Nanobody design against a PDZ domain-containing protein from Luteimonas

Target sequence: MRTRGLIMVAGLLAAGFANAGTGCELRLRPETSGFFLNPTLEKVTVVEAAAVDPDRPCPFLAGDELLQINEQVVPGQKARQVMKYWESLSKGMRLDFSVRRDEQVISIIIN

Starting nanobody, the binder, numbered sequentially rather than by an antibody scheme: EVQLVESGGGVVQPGGSLRLSCVASRILSSKSMMAWYRQTPGNQRDWLATIVGKDKLTYADSVKGRFTVSRDNAKNTVYLQMNSLRPEDTALYYCRDFTGDYWGQGTLVTVSS

Predicted structure:
């Protein structure tokens, strides 16, 4: 049960990054709990990060844990809520990602 | 390594209030992300509230309007003010430091008549 929403959630979050103009192709690994149709996201980790355009470096690194995107918290939230937030984002919006990297909280800004 | 110590739990009547404290063993940075969770027996930990820095606050729908997270950097402490408590708020309450992924040991809150 814990893995059933994994591919859908990871694919949607990665597509959202591309739609927001991040310049990244991301492979995400969610750890989930609870009901499989709307699981709780316990932790979302970047497994792989690659620049889509070689002239625009990807600011995410493998091992980054996604903590917050603007006002949307990720750990402890329902997967559908986070996915709905992603669908509401438009290209060109300022995005302030908070990620945990090497025991630090890093802010990644995308304009 | 960070040690987190929660306190302020206890027994309270429905409709009552409690203020929980979480004291960190080292100075929390201005960019630290701290959160409160709770857990009932046999269940996963539920996220309740997050504070990033001084003023980036987010709440779970189940506690929005009743609970308030705040911090006092001079005391190296994060607070959870819980108002209008209900029997379903009975749980073990944990604070979490996302900077190094540390957890406290929890403080028990019991809401009963």
């Amino acid at each position: 049960m814990r893995t059933r929403g994994l591919i859908m959630v990871a694919g949607l979050l990665a597509a959202g990054f591309a739609n927001a103009g991040t310049g990244c192709e991301l492979r995400l690994r969610p750890e989930t709990s609870g009901f499989f149709l709307n699981p709780t996201l316990e932790k979302v980790t970047v497994v792989e990060a690659a620049a889509v355009d070689p002239d625009r470096p990807c600011p995410f690194l493998a091992g980054d844990e996604l903590l917050q995107i603007n006002e949307q918290v990720v750990p402890g939230q329902k997967a559908r809520q986070v996915m709905k937030y992603w669908e509401s984002l438009s290209k060109g919006m300022r995005l302030d990602f908070s990620v945990r990297r090497d025991e630090q909280v890093i802010s990644i800004i995308i304009n | 390594e960070v040690q987190l110590v929660e306190s302020g739990g206890g027994v309270v009547q429905p409709g009552g209030s409690l203020r929980l404290s979480c004291v960190a063993s080292r100075i929390l940075s201005s960019k630290s992300m701290m959160a409160w969770y709770r857990q009932t027996p046999g269940n996963q930990r539920d996220w309740l509230a997050t504070i990033v820095g001084k003023d980036k606050l987010t709440y779970a729908d189940s506690v929005k309007g009743r609970f308030t997270v705040s911090r006092d950097n001079a005391k190296n402490t994060v607070y959870l003010q819980m108002n209008s408590l209900r029997p379903e708020d009975t749980a073990l309450y944990y604070c979490r430091d996302f900077t190094g992924d540390y957890w406290g040991q929890g403080t028990l809150v019991t809401v009963s008549s």

All structures and effects on binding described here were computed from models of the complex, and none was measured.

Trial 1 put isoleucine in place of Leu28 in the binder's CDR1 and asparagine in place of Asp101 in CDR3. It ranked lower than the starting design, which served as the reference. The first edit moved a side-chain branch and the second removed a negative charge. Neither design could be placed reliably on the target, so no contacts explained the difference.

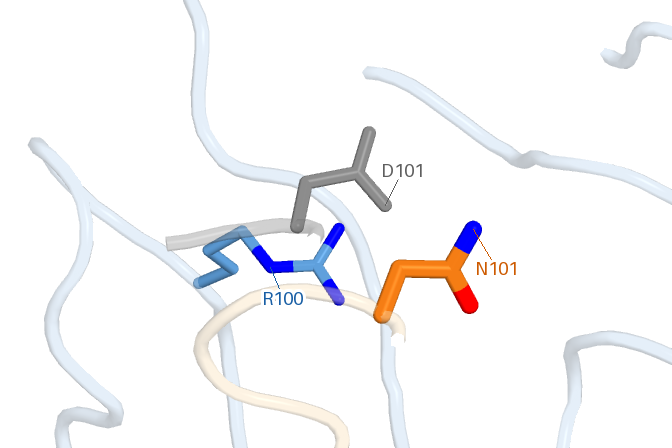
Asparagine in place of binder Asp101 near target Arg100, with the old side chain gray, the new one orange and target residues blue. These views use one predicted model apiece and draw its polar contacts as dashes; only those that persist from model to model count as bonds in the text.

Trial 2 introduced proline in place of Lys31 and aspartate in place of Ser32 in CDR1, with proline in place of Leu57 in CDR2. The set was predicted to be deleterious and was dropped. Proline restricts the backbone and may have distorted either loop, but the binding mode remained too uncertain to tell.

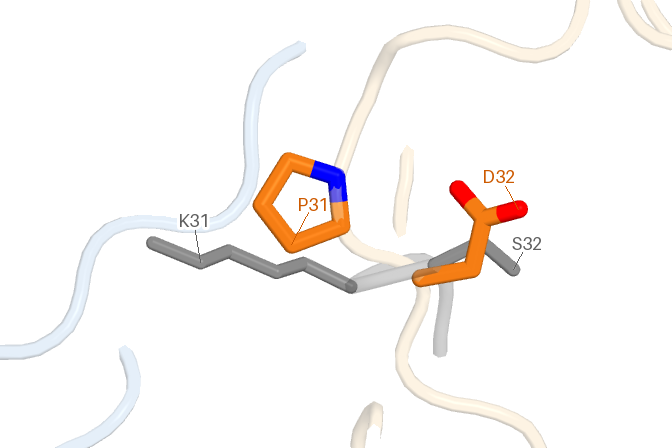
Proline in place of binder Lys31 and aspartate in place of Ser32, with no target residue near enough to be drawn.

Trial 3, with leucine in place of Phe98 and threonine in place of Asp101, scored below the reference. CDR3 gave up an aromatic ring and a charge, and again there was no dependable pose to interpret.

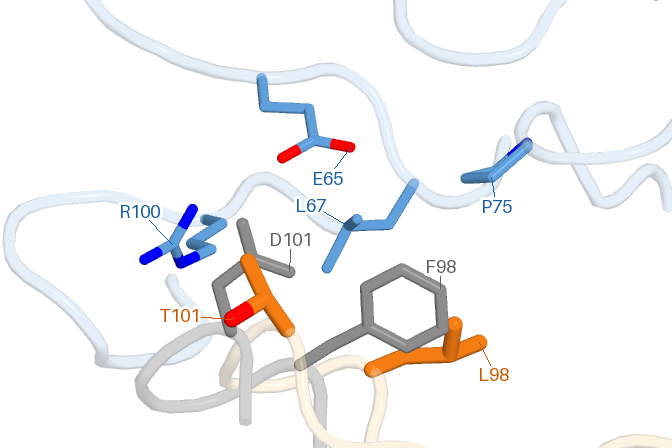
Leucine in place of binder Phe98 and threonine in place of Asp101, with target Glu65, Leu67, Pro75 and Arg100.

Trial 4 combined threonine in place of Met33 in CDR1, valine in place of Thr50 in CDR2 and lysine in place of Phe98 in CDR3. It came out behind in the prediction. Two large nonpolar side chains became polar or charged, while a small polar one became nonpolar. The pose was still unresolved, and the starting design remained the reference.

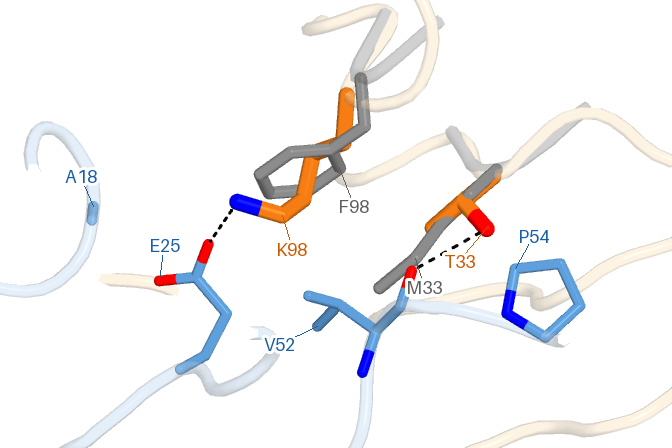
Lysine in place of binder Phe98 and threonine in place of Met33, with the reference overlaid on the variant's pose near target Ala18, Glu25, Val52 and Pro54.

Trial 5 put asparagine in place of Val52 in CDR2 and serine in place of Thr99 in CDR3. It ranked far higher and became the reference. A defined pose now emerged, in which Asn52 grazed target Gln68 and Ser99 lay lightly against target Arg100, Glu103, Gln104 and Val105. An amide may have suited the polar surroundings of Gln68 better than valine did. Such faint contacts hardly explained so large a gain, however, and the two edits were not tested separately.

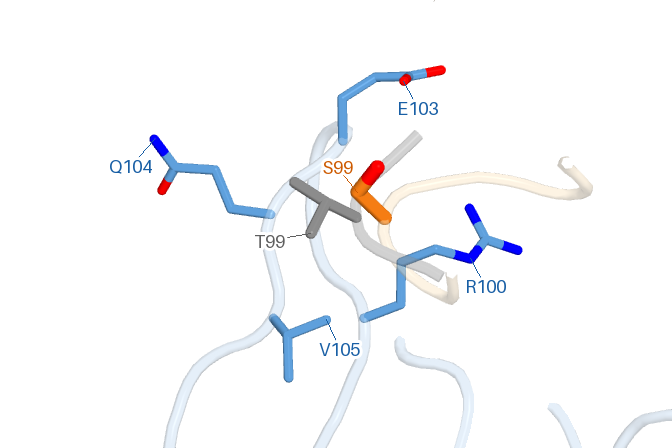
Serine in place of binder Thr99, with target Arg100, Glu103, Gln104 and Val105.

Trial 6 used serine in place of Met33 and tyrosine in place of Gly100, and was computed to be strongly unfavorable. The binder's Met33 had rested against target Leu67, Gln68 and Val105, and its Gly100 had just reached target Arg100. The variant had no reliable placement and was discarded. Serine was probably too short to cover that largely nonpolar patch, while tyrosine may have crowded the CDR3 loop.

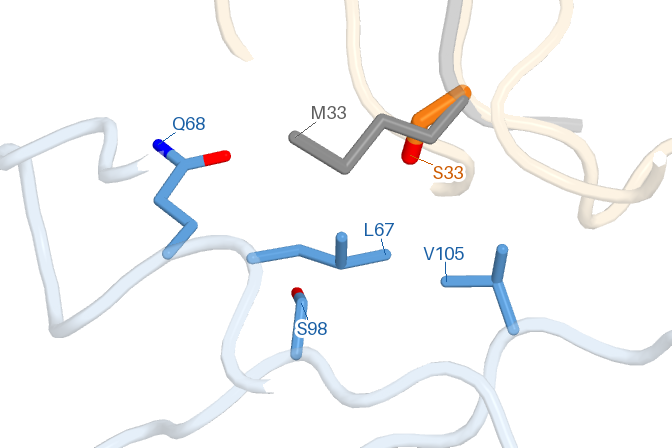
Serine in place of binder Met33, overlaid on the reference pose, with target Leu67, Gln68, Ser98 and Val105.

Trial 7 introduced arginine in place of Lys56 in CDR2, with histidine in place of Phe98 and threonine in place of Ser99 in CDR3. It scored far below the reference and was not kept. Lys56 had formed a salt bridge with target Glu71, Phe98 had lain against target Leu67 and Pro75, and Ser99 had made only glancing contacts. The pose became uncertain. Histidine is smaller and more polar than phenylalanine and plausibly fitted that hydrophobic surface poorly, though this trial alone could not single it out.

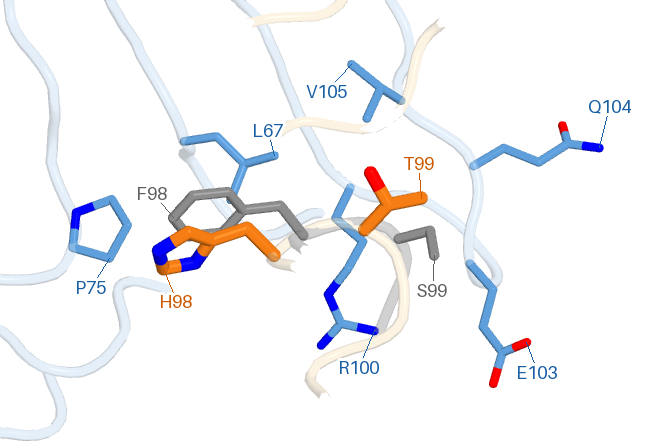
Histidine in place of binder Phe98 and threonine in place of Ser99, with target Leu67, Pro75, Arg100, Glu103, Gln104 and Val105.

Trial 8 combined aspartate in place of Ser32, arginine in place of Lys56 and threonine in place of Ser99. The set was predicted to be beneficial, and all three edits passed into the new reference. Where Lys56 had paired with target Glu71, Arg56 leaned against target Asp96 and formed a salt bridge with it, a role suited to its long reach and broad charged group. Position 32 had no consistent target contact before or after, and Thr99, the original residue, only brushed target Glu103, Gln104 and Val105.

Elsewhere, the binder's Asn52 gained a hydrogen bond to target Ser98, and its framework residues Tyr37 and Gln44 settled against target Pro75 and Thr40, respectively. In exchange, binder Lys54 lost its salt bridge to Asp96, Gln44 its hydrogen bond to target Ser33, and Thr58 its contact with target Val73. No single edit could be credited. Since trial 7 also carried Arg56 and Thr99, histidine became the likeliest cause of that earlier drop, although Asp32 differed too.

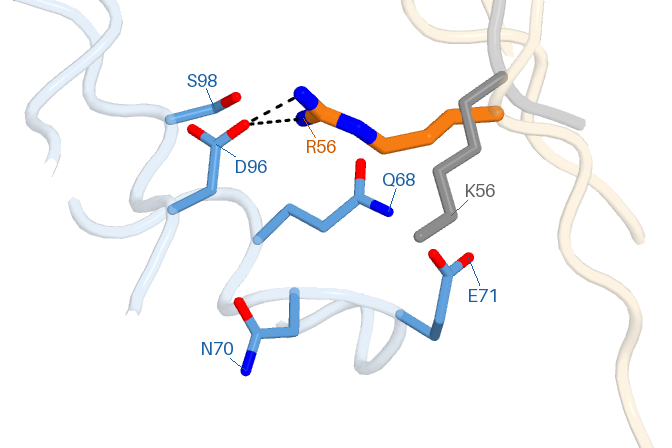
Arginine in place of binder Lys56, with target Gln68, Asn70, Glu71, Asp96 and Ser98.

Trial 9, with lysine in place of Arg56 and alanine in place of Phe98, came out far behind in the prediction. In the reference, Arg56 paired with target Asp96, while Phe98 covered target Leu67 and Pro75 and hydrogen-bonded through its backbone to target Arg100. The variant could not be docked with confidence and was dropped. Lysine had been compatible with a defined pose in trial 5, so losing the ring seemed the likelier cause.

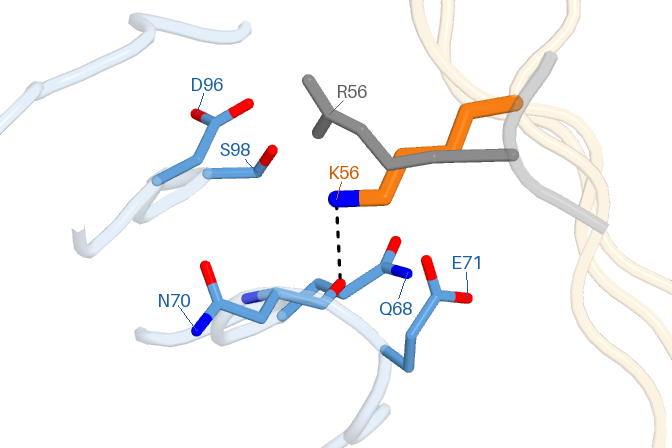
Lysine in place of binder Arg56, with target Gln68, Asn70, Glu71, Asp96 and Ser98.

Trial 10 put histidine in place of Thr50, lysine in place of Thr58 and lysine in place of Thr99. It ranked far lower, leaving the reference unchanged. Thr50 had sat against target Val73 and Thr58 against target Glu71, while Thr99 lay at the edge of the interface. No clear pose survived. The lysines might have been expected to suit the nearby target glutamates, but larger side chains may not have fitted where compact threonines had.

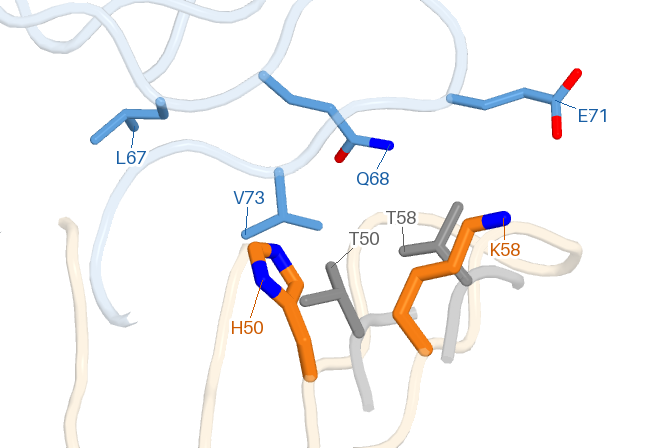
Lysine in place of binder Thr58 and histidine in place of Thr50, with target Leu67, Gln68, Glu71 and Val73.

Trial 11 used asparagine in place of Arg96 and leucine in place of Phe98, both in CDR3. The pair was predicted to be strongly deleterious and was set aside. The binder's Arg96 had been close to target Arg100, so removing its charge could have eased a repulsion, yet the binding mode became indeterminate. Leucine, though hydrophobic, may not have replaced the flat ring over target Leu67 and Pro75.

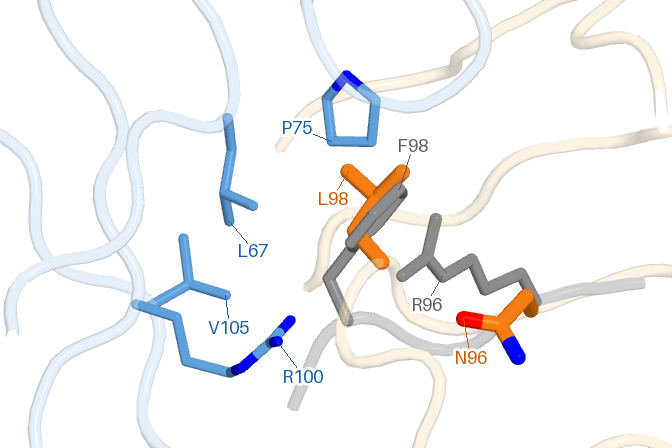
Leucine in place of binder Phe98 and asparagine in place of Arg96, overlaid on the reference pose, with target Leu67, Pro75, Arg100 and Val105.

Trial 12 introduced asparagine in place of Leu57 and glutamine in place of Arg96, and scored far below the reference. Leu57 had only skimmed target Glu71, and Arg96 had faced the like charge of target Arg100, so the contacts did not explain why the pose dissolved. Either residue may have helped to shape the binder's own loops. Neither edit was kept.

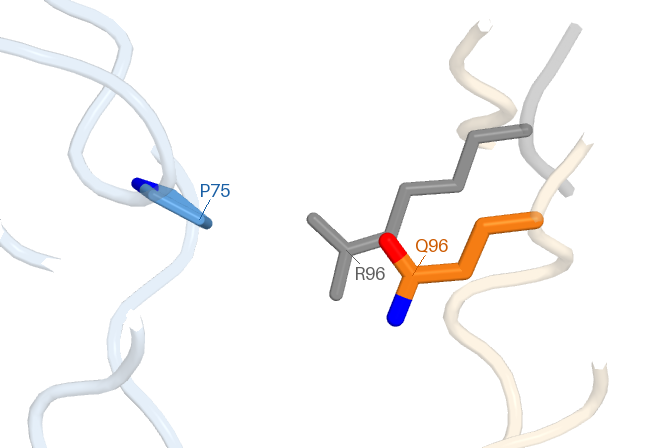
Glutamine in place of binder Arg96, with target Pro75.

Trial 13 combined glutamine in place of Asn52, tyrosine in place of Phe98 and asparagine in place of Gly100. It was computed to be strongly unfavorable and was not carried forward. Asn52 had hydrogen-bonded to both target Gln68 and Ser98, whereas the longer Gln52 kept only the bond to Ser98. Tyr98 preserved the contacts of phenylalanine and added a hydrogen bond to the backbone of target Pro75. Gly100 had formed a backbone-to-backbone hydrogen bond with target Glu103, but Asn100 lost it and merely grazed target Arg100.

The binder's Thr58 also shifted from target Glu71 to Val73, and Thr99 gained a backbone hydrogen bond to target Arg100 and contact with Gln104. Framework Tyr37 and Gln44 no longer rested against target Pro75 and Thr40. The losses may have outweighed the gains, and the effect of tyrosine alone remained unknown.

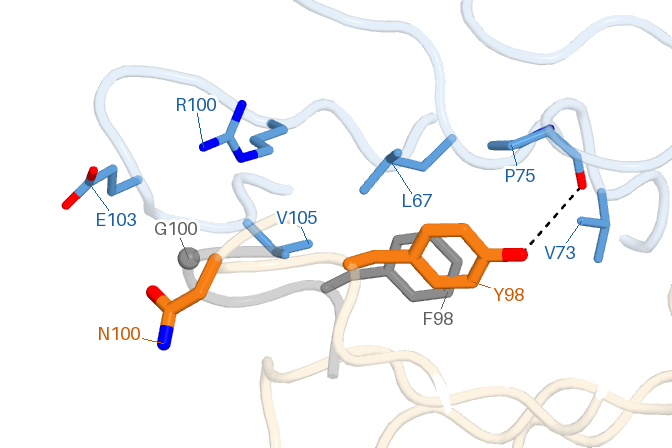
Tyrosine in place of binder Phe98 and asparagine in place of Gly100, with target Leu67, Val73, Pro75, Arg100, Glu103 and Val105.

Trial 14 put valine in place of Thr50, glycine in place of Arg96 and aspartate in place of Gly100. It ranked far lower and was dropped. Valine is close to threonine in shape and might have preserved the contact with target Val73, but no trustworthy pose was found. Aspartate at binder position 100 may have disturbed the backbone bond to target Glu103 or been repelled by its charge, and glycine at 96 may have loosened CDR3.

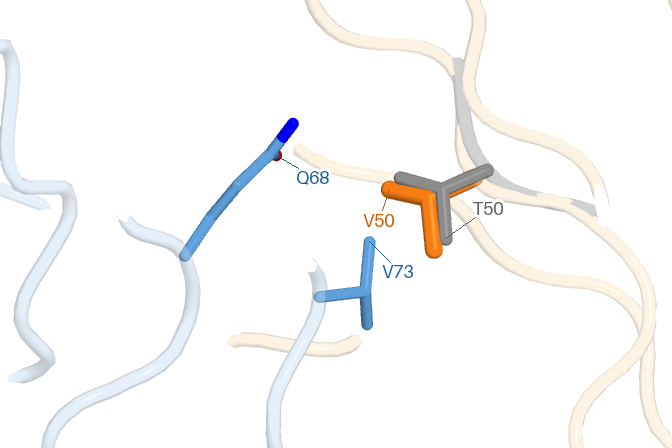
Valine in place of binder Thr50, overlaid on the reference pose, with target Gln68 and Val73.

Trial 15, with isoleucine in place of Arg56 and methionine in place of Asp101, was predicted to be highly deleterious. The binder's Arg56 had formed a salt bridge with target Asp96, and its Asp101 another with target Arg100. Nonpolar side chains could supply neither, which plausibly explained why the variant had no settled position. The reference stood.

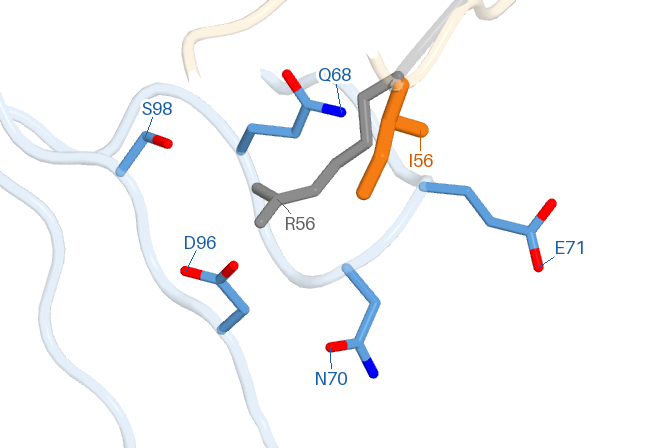
Isoleucine in place of binder Arg56, with target Gln68, Asn70, Glu71, Asp96 and Ser98.

Trial 16 used glutamine in place of Leu57, serine in place of Arg96 and leucine in place of Asp101. It came out far behind in the prediction and was discarded. Leu57 had made little contact, but the other two edits removed both the like charge near target Arg100 and its salt-bridge partner. The pose was again uncertain, and any relief from repulsion apparently failed to offset what was lost.

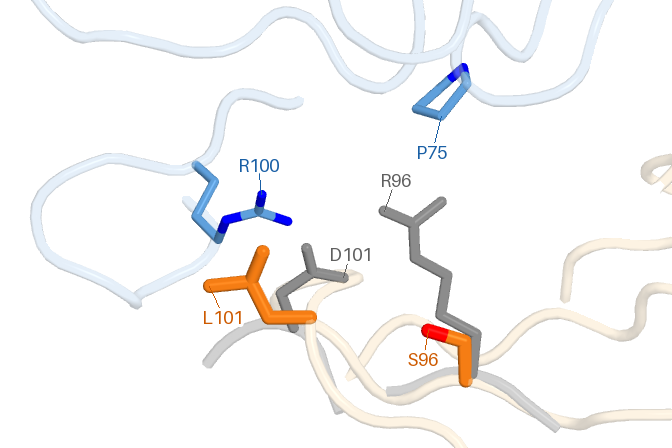
Leucine in place of binder Asp101 and serine in place of Arg96, overlaid on the reference pose, with target Pro75 and Arg100.

Trial 17 introduced methionine in place of Asn52, lysine in place of Arg96 and proline in place of Phe98. It scored far below the reference and was not kept. The binder adopted a different pose. Met52 lay against target Leu67, Gln68, Ser98 and Val105 without the two hydrogen bonds of asparagine, and Lys96 made no lasting contact. Pro98 met target Val73 and hydrogen-bonded through its backbone to target Gln77, leaving the site that phenylalanine had filled. The new nonpolar contacts seemed a poor substitute for the original arrangement.

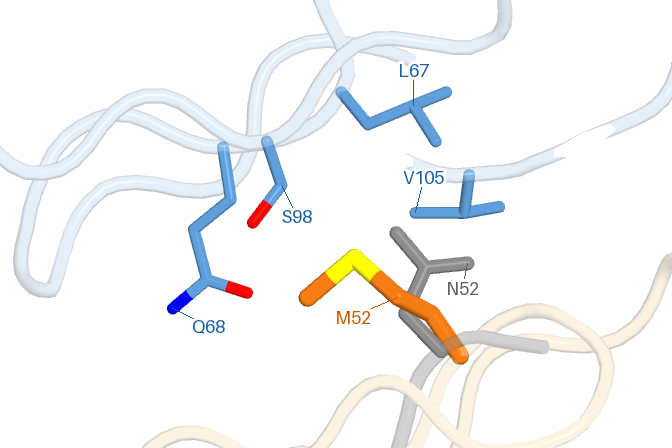
Methionine in place of binder Asn52, with the reference overlaid on the variant's pose near target Leu67, Gln68, Ser98 and Val105.

The best design overall came from trial 8. It ranked far higher than the start, and its predicted interface was moderately confident. It carried aspartate in place of Ser32, asparagine in place of Val52 and arginine in place of Lys56. Position 99 had returned to threonine, suggesting that Asn52 mattered more than serine in trial 5.

Final nanobody sequence: EVQLVESGGGVVQPGGSLRLSCVASRILSSKDMMAWYRQTPGNQRDWLATINGKDRLTYADSVKGRFTVSRDNAKNTVYLQMNSLRPEDTALYYCRDFTGDYWGQGTLVTVSS

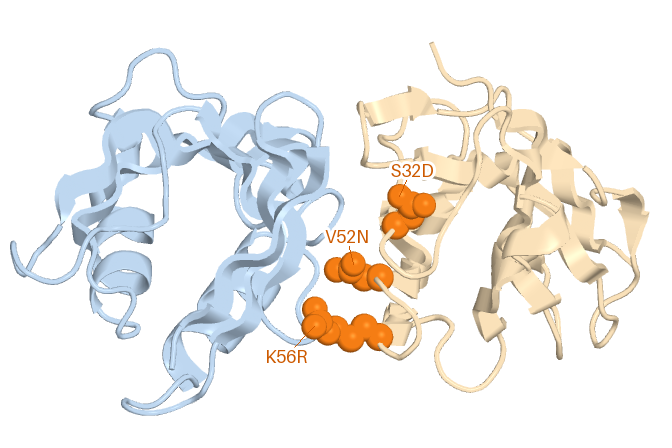
The whole final complex, with the target pale blue, the binder pale orange and the side chains that differ from the start as orange spheres.

For this target, the predictions favored covering the nonpolar surface formed by its Leu67, Val73, Pro75 and Val105. The binder did so with an aromatic ring at Phe98, a long hydrophobic side chain at Met33 and a compact one at Thr50, supported by framework Tyr37 and Trp47. Around that patch they favored matched polar partners: a short amide at binder position 52 for target Gln68 and Ser98, arginine at 56 for target Asp96, aspartate at 101 for target Arg100, and glycine at 100 for the backbone bond to target Glu103. Binder Thr58 against target Glu71 and Gln44 bonded to target Thr40 completed the interface.

The predictions disfavored designs that shrank Met33, replaced Phe98, added a side chain at Gly100, enlarged the contact threonines or removed the salt bridges. Every design that replaced binder Arg96 also ranked lower, despite its like-charged neighbor on the target. Because each trial combined edits, these preferences were inferred from groups of changes, and none was established for a single residue.